The target was the flagellar biosynthesis protein FlhA from Paracoccus alkanivorans.

Target sequence: MEALQLHPAWEAEFVKSDGETGRGGGGAITPALSGKLTEAVRKALAENLSSRVVILAPDHRRRMIRAVLASNGIATPVIGLEEVDTSADLHLAGTVQAA

Starting minibinder: SRPGETLEERIERIKLEAKLIQAAVEIVIDPSDREEKIKKLAEIIKKMSKEDVRRIVKDTEKVLDSLTPEEREAMEEGLKIILEVLEAL

Backbone model:
Amino acid sequence: MEALQLHPAWEAEFVKSDGETGRGGGGAITPALSGKLTEAVRKALAENLSSRVVILAPDHRRRMIRAVLASNGIATPVIGLEEVDTSADLHLAGTVQAA
Amino acid sequence: SRPGETLEERIERIKLEAKLIQAAVEIVIDPSDREEKIKKLAEIIKKMSKEDVRRIVKDTEKVLDSLTPEEREAMEEGLKIILEVLEAL
């Protein structure tokens, strides 16, 4: 199974959105940030030739990221970092860059 | 990024790196309980090498140009706090 890691720097963008809205957790992000995340995921997917890939994200961001991707037609699963079974055959194939 | 680093060790490092950034920005965005939040940040930094902390700060600085002015201000202050705590340890 191939995985794309969400770069840690995304936390800077997500935490600010949380504080600004007061209800940013779970999917209340701006359209601009939603678009930025979607395009970064598309770029990372295009750079990975595997047809079976997942996205690794911090557990508390998983639901929001899944929702943003679903609303933009991206079916790629999102798995929380705490959910990773490190005994499994998992290969970190790339990173979803924040820049 | 380390020779001989297992998948488990790499996942734990990635978790700490995300928590580091999150903790620092939360201090900036919500000043309530500041002393407790700084202690939490320090505990995260203690679990990391100084090299790793400085590397994550540098990597995060690379995204500043892509942020809105408000996001940039918060992130810059958060990164400054990380470095100040690191130097105090």
């Amino acid at each position: 199974m191939e995985a794309l890691q969400l770069h840690p720097a995304w936390e800077a963008e997500f935490v600010k959105s949380d504080g600004e809205t007061g209800r940013g957790g779970g999917g209340a992000i701006t359209p601009a940030l939603s678009g930025k995340l979607t395009e970064a995921v598309r770029k990372a997917l295009a750079e990975n030739l595997s047809s079976r890939v997942v996205i690794l994200a911090p557990d508390h961001r998983r639901r929001m990221i899944r929702a943003v991707l679903a609303s933009n037609g991206i079916a790629t699963p999102v798995i929380g970092l705490e959910e990773v079974d490190t005994s499994a055959d998992l290969h970190l194939a790339g990173t979803v860059q924040a820049a | 990024s380390r020779p001989g680093e297992t998948l488990e060790e790499r996942i734990e490092r990635i978790k700490l790196e995300a928590k580091l950034i999150q903790a620092a920005v939360e201090i900036v965005i919500d000043p309530s309980d500041r002393e407790e939040k700084i202690k939490k940040l320090a505990e995260i930094i203690k679990k990391m090498s100084k090299e790793d902390v400085r590397r994550i700060v540098k990597d995060t600085e690379k995204v500043l140009d892509s942020l809105t002015p408000e996001e940039r201000e918060a992130m810059e202050e958060g990164l400054k706090i990380i470095l100040e705590v690191l130097e105090a340890l």

Every structure and binding effect described here was computed rather than measured.

## Mutant 1

We began with L7N/I14L/E71A. In the binder's first helix, Leu7 lay against target Thr86 and Leu92, and Ile14 against target Gln5 and Leu81. Glu71, in its fourth helix, touched target Lys16.

The calculation strongly favored this mutant, which became the incumbent, the design to build on. Asn7 hydrogen-bonded to the backbone of target Ala88, Leu14 added target Leu92, and Ala71 settled against target Ala12 and Glu13. A polar anchor, better hydrophobic fit and less negative charge near Glu13 may all have helped.

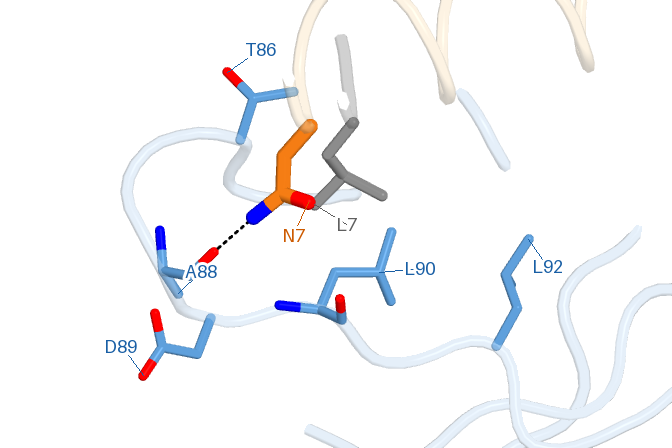
L7N beside target Thr86, Ala88 and Leu90, with the old side chain gray, the new one orange and target residues blue. Each close-up shows one of several predicted models, with close polar atoms joined by dashes; the discussion ignores those that don't recur across predictions.

## Mutant 2

Next came E17D/L67Y. Binder Glu17 only grazed target Gln5 and Pro8, while Leu67, in a binder loop, rested on target Glu13.

The pair was computed to be highly unfavorable. Tyr67 spread across target Ala9, Trp10, Glu13 and Ala98, but Asp17 merely brushed Pro8, and binder Gln22 lost its hydrogen bond to target His60. Accommodating the ring may have displaced the first helix.

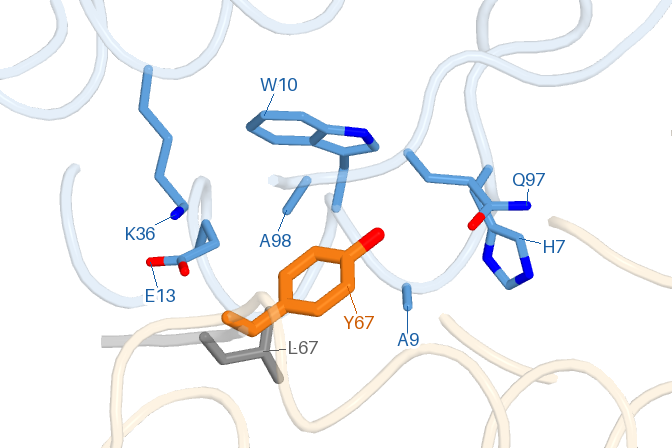
L67Y among target Ala9, Trp10, Glu13 and Ala98.

## Mutant 3

L14I alone reversed an earlier change, at a leucine that contacted target Gln5, Leu81 and Leu92.

The calculation strongly disfavored it. Of those partners, Ile14 kept only Leu92. Isoleucine branches closer to the backbone, and in this design that shape probably fitted the patch less well.

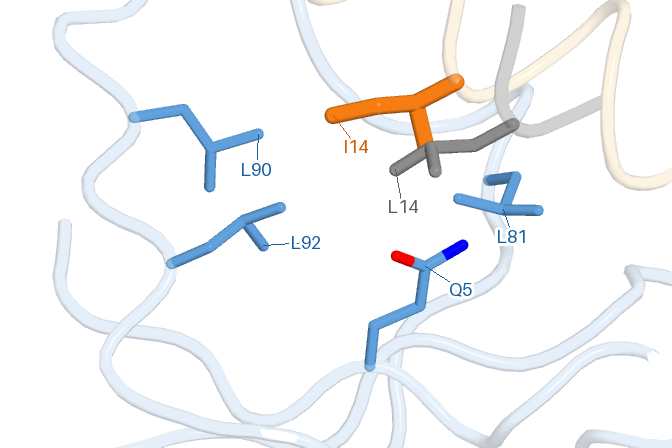
L14I with target Gln5, Leu81 and Leu92.

## Mutant 4

R10M replaced a first-helix arginine that leaned on target Leu92.

This was computed to be favorable, and Met10 joined the incumbent. It touched the same leucine, so the contacts did not explain the gain. An uncharged chain may simply have suited that hydrophobic surface.

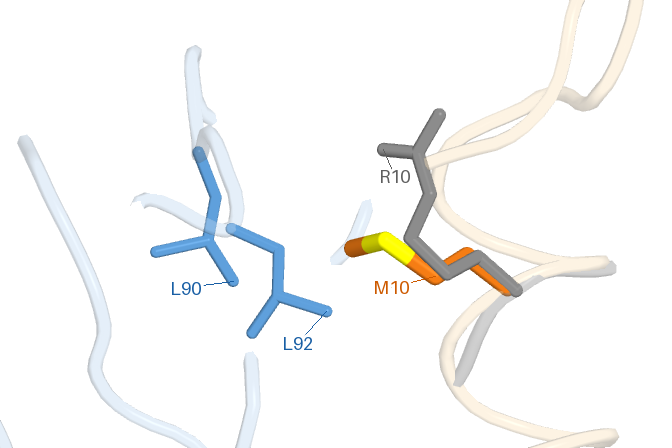
R10M next to target Leu90 and Leu92.

## Mutant 5

N7F/E17W/A71F introduced aromatic rings. Binder Asn7 had bonded to the backbone of target Ala88, Glu17 had skimmed target Gln5 and Pro8, and Ala71 had touched target Ala12 and Glu13.

The set was heavily disfavored by the calculation. Each ring found target partners: Val84, Thr86 and Leu90 for Phe7, His7 and Pro8 for Trp17, and Glu13 and Lys16 for Phe71. However, the Ala88 bond disappeared, as did bonds from the binder's backbone to target Lys36 and Glu13. The added bulk apparently could not repay those losses.

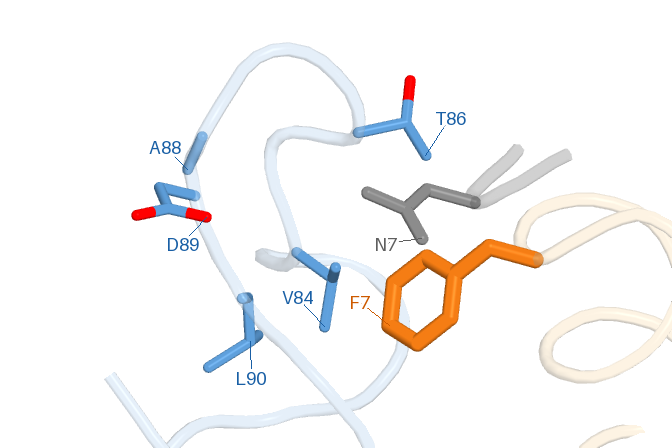
N7F near target Val84, Thr86, Ala88 and Leu90.

## Mutant 6

A18P/Q22A altered the middle of the first helix. Binder Ala18 made glancing contact with target Pro8, Glu11 and Pro58, and binder Gln22 touched target Glu11 and hydrogen-bonded to His60.

The calculation favored the pair, and both changes were carried forward. Pro18 nestled against target Pro58, while Ala22 kept Glu11 but gave up His60. New hydrogen bonds joined binder Lys15 to the backbone of target Val84, and binder Glu17 to target Gln5. Proline usually strains a helix, but here either change might have helped reseat it.

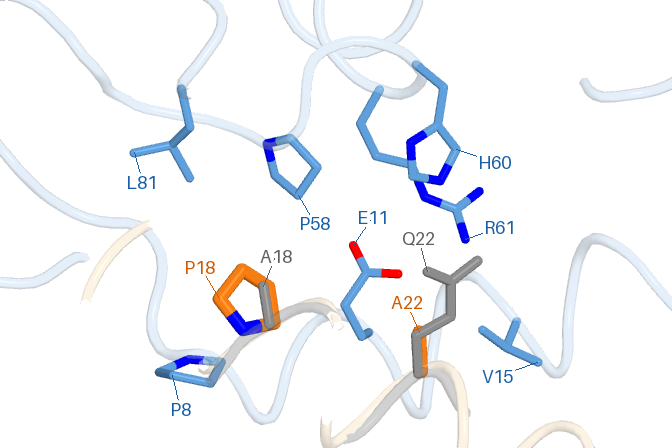
A18P/Q22A with target Pro8, Glu11, Pro58 and His60.

## Mutant 7

N7L/M10R/A71E restored three starting residues. In the incumbent, Asn7 held the backbone of target Ala88, Met10 touched target Leu90, and Ala71 met target Ala12 and Glu13.

The computed effect was very unfavorable. Leu7 could not supply the side-chain hydrogen bond, although Arg10 made one to the backbone of target Leu90. Glu71 formed a salt bridge with target Lys36 but sat near target Glu13. Charge repulsion and a weaker hold on the target's Ala88 loop were plausible causes.

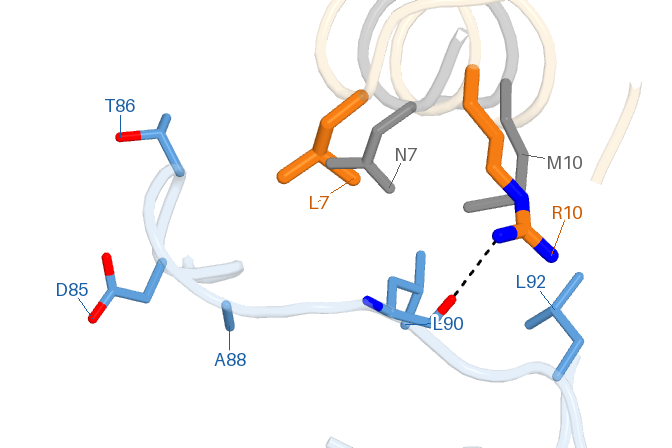
N7L/M10R near target Thr86, Ala88, Leu90 and Leu92, with the old binder overlaid on the new pose.

## Mutant 8

I11L/L14I/I29K ran along the first helix. Binder Ile11 lay among target Val84, Thr86, Ala88 and Leu90, Leu14 now touched only target Gln5, and Ile29 met target Val15 and Lys16.

The calculation was essentially indifferent, so the incumbent stayed. Leu11 lost Ala88 and Leu90, Ile14 shifted to target Leu81 and Leu92, and Lys29 hydrogen-bonded to the target backbone at Ala12, Val15 and Asp18. Gains and losses may have cancelled.

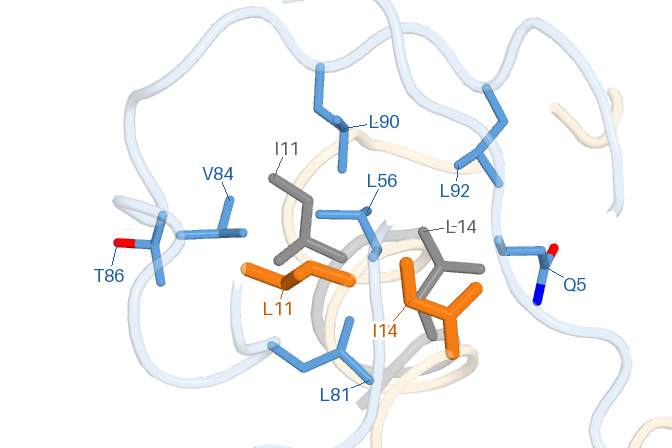
I11L/L14I facing target Leu81, Val84, Thr86 and Leu92.

## Mutant 9

With E17W/L67N, we revisited binder Glu17, which bonded to target Gln5 and touched Pro8, and binder Leu67, which rested on target Glu13.

This mutant was strongly disfavored by the calculation. Trp17 retained only Pro8. Asn67 hydrogen-bonded to target Glu13 and the Ala9 backbone, but neighbouring binder Ser66 lost its bond to target Lys36. The new bonds perhaps came at the expense of better-placed ones.

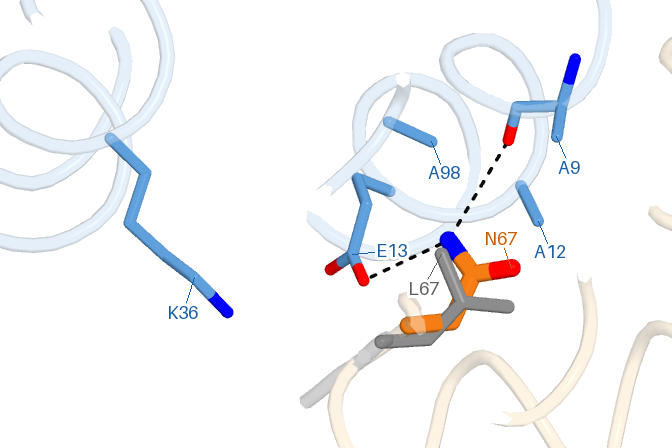
L67N alongside target Ala9, Glu13 and Lys36.

## Mutant 10

L14I/T68D changed the leucine touching target Gln5 and a loop threonine whose backbone and side chain both bonded to target Glu13.

The pair was computed to be roughly neutral and was not kept. Ile14 again met target Leu81 and Leu92. Asp68 preserved the backbone bond and gained a salt bridge to target Lys16, possibly offset by repulsion from Glu13.

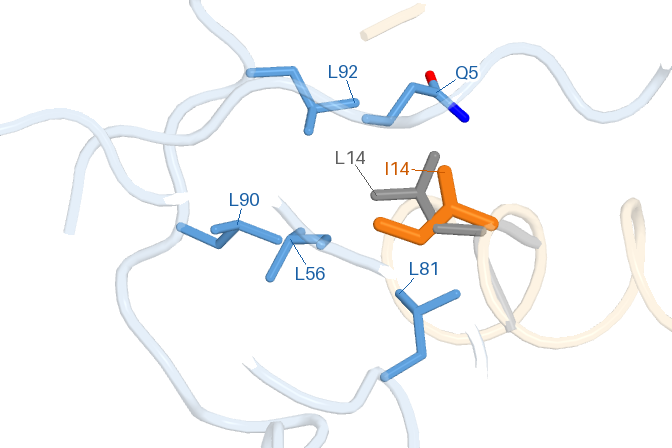
L14I amid target Gln5, Leu81 and Leu92.

## Mutant 11

Then came K15L/V25F/E26W. Binder Lys15 lay along target Leu81 and Glu82 and bonded to the Val84 backbone. Binder Val25 touched target Ala12 and Val15, and binder Glu26 shared Val15.

The calculation disfavored the combination. Leu15 kept the packing without the hydrogen bond, Phe25 lost Ala12, and Trp26 turned to target Asp18 and Gly19. Either the missing bond or the bulkier rings could have been responsible.

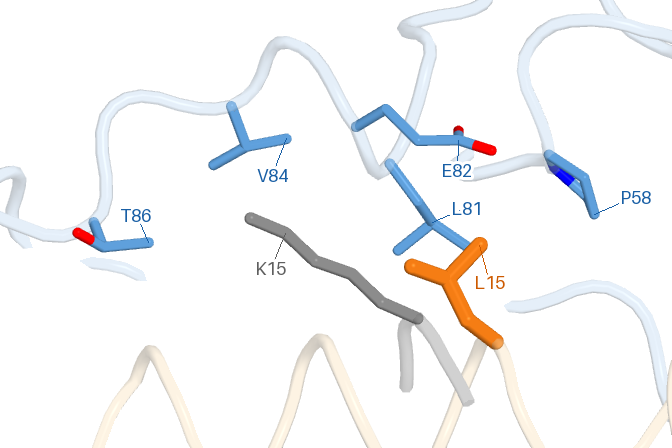
K15L beside target Leu81, Glu82 and Val84.

## Mutant 12

E8Y/I21R replaced binder Glu8, which touched target Thr86, and binder Ile21, which sat against target Pro8 and Glu11.

The result was computed to be highly unfavorable. The binder could not be placed reliably, leaving no new contacts to interpret. One guess was that a long, charged arginine fitted poorly where isoleucine had packed.

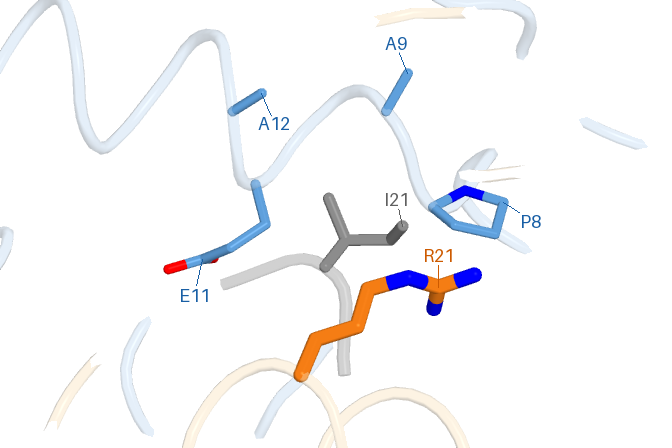
I21R with target Pro8, Ala9, Glu11 and Ala12.

## Mutant 13

E8R reversed the charge of that same glutamate beside target Thr86.

The calculation showed little preference, and the incumbent remained. Arg8 kept the contact and added a hydrogen bond to Thr86. Such a bond may have been worth little in competition with water, and the position appeared to accept either charge.

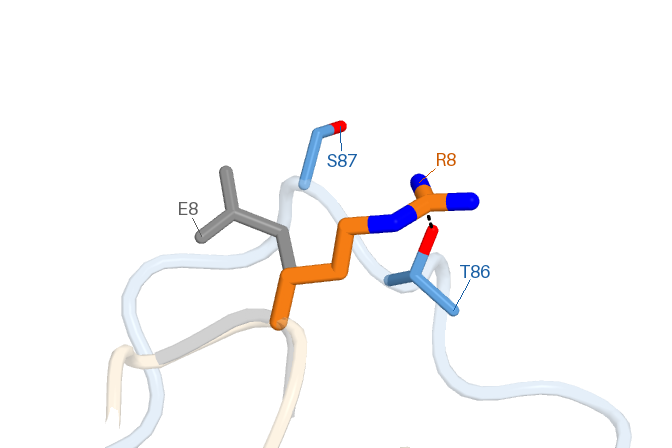
E8R next to target Thr86 and Ser87.

## Mutant 14

L14I/S66L/A71E spanned three binder helices. Leu14 touched target Gln5, and Ala71 target Ala12 and Glu13. Ser66, in the third helix, hydrogen-bonded with target Lys36 and Ala98 and touched Ala99.

The calculation disfavored this mutant by a wide margin. Ile14 reached target Gln5, Leu81 and Leu92, but Leu66 kept only Ala99. Glu71 again paired with target Lys36 while approaching target Glu13, which lost its bonds to binder Thr68. Disruption of this polar network seemed the likeliest cause.

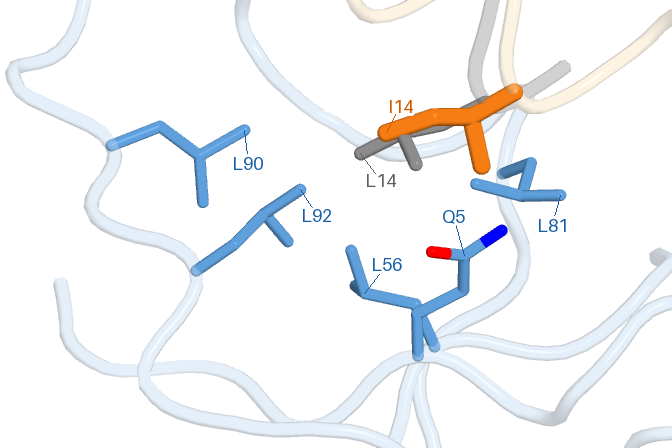
L14I against target Gln5, Leu81 and Leu92.

## Mutant 15

M10R/L14I exchanged the methionine on target Leu90 and the leucine on target Gln5.

The computed outcome was about even, and neither change was adopted. Arg10 bonded to the Leu90 backbone, and Ile14 touched target Leu92. Since methionine and leucine had each been preferred in earlier single changes, their advantage apparently depended on the surrounding design.

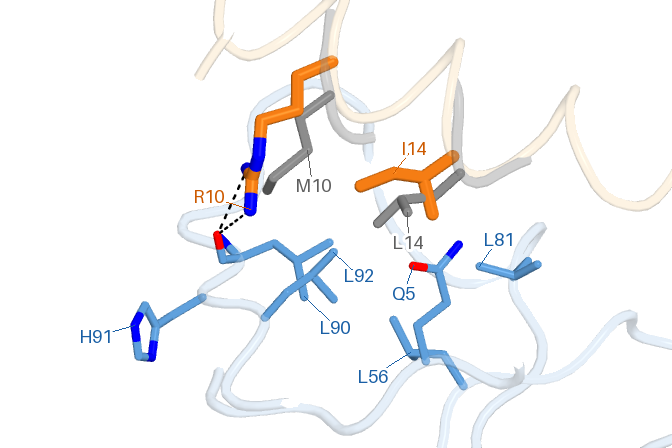
M10R/L14I near target Gln5, Leu90 and Leu92.

## Mutant 16

P18L/V25N changed binder Pro18, which lay on target Pro58, and binder Val25, which covered target Ala12 and Val15.

This was computed to be unfavorable. Leu18 added target Pro8 and Leu81, and Asn25 kept valine's partners, but the hydrogen bonds to target Val84 and Gln5 vanished. The helix may have shifted, or the polar amide may have been a poor match for a hydrophobic patch.

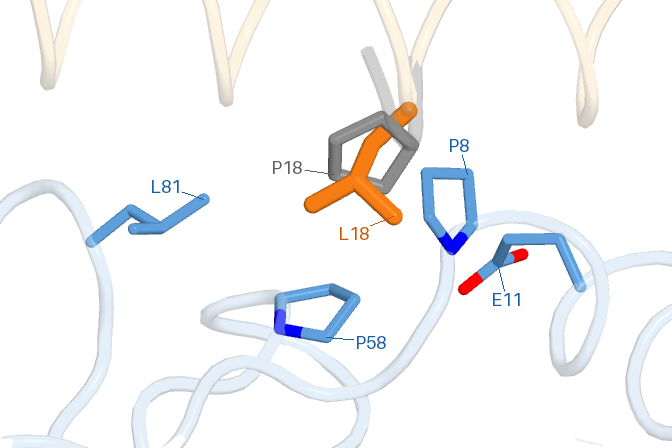
P18L among target Pro8, Pro58 and Leu81.

## Mutant 17

K15N shortened the side chain that ran past target Leu81 and Glu82 to the Val84 backbone.

The change was disfavored by the calculation. Asn15 kept Leu81 and hydrogen-bonded to target Asp59, abandoning Glu82 and Val84. Together with the earlier leucine, this suggested that the position benefited from both reach and a hydrogen-bonding tip.

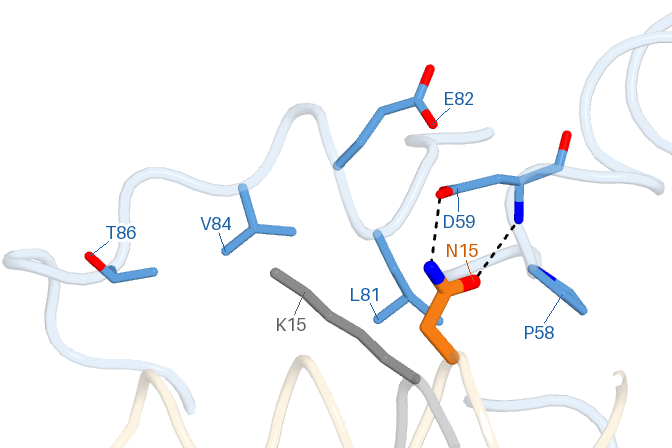
K15N with target Asp59, Leu81, Glu82 and Val84.

## What the predictions favored

The best design was mutant 6, which carried L7N/R10M/I14L/A18P/Q22A/E71A. It was strongly favored over the start by the calculation, and its interface was predicted with confidence.

Final sequence: SRPGETNEEMIERLKLEPKLIAAAVEIVIDPSDREEKIKKLAEIIKKMSKEDVRRIVKDTEKVLDSLTPEAREAMEEGLKIILEVLEAL

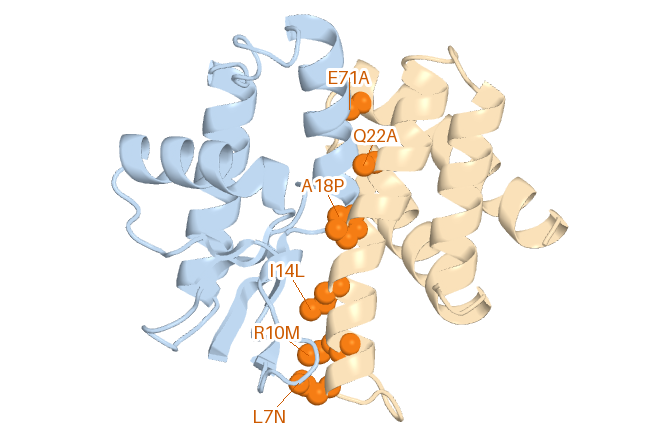
The final complex, with the target pale blue, the binder pale orange and side chains that differ from the start as orange spheres.

The binder's first helix carried most of the modelled interface. The predictions favored designs with hydrogen-bond donors reaching the target's backbone, Asn7 to Ala88 and Lys15 to Val84, amid hydrophobic packing from binder Ile11, Ile21, Val25 and Ile29. They also favored compact Pro18 and Ala22 as a pair, with Glu17 bonding to target Gln5. Binder Met10 and Leu14 helped in some settings, and position 8 tolerated either charge.

Across the interface, the preferred designs kept binder Ser66 and Thr68 bonded to target Lys36 and Glu13, with a small, neutral residue at binder position 71. Glutamate there, and aromatic replacements anywhere they were tried, appeared only in disfavored mutants, though always alongside other changes. Above all, the predictions argued against trading backbone hydrogen bonds for extra bulk.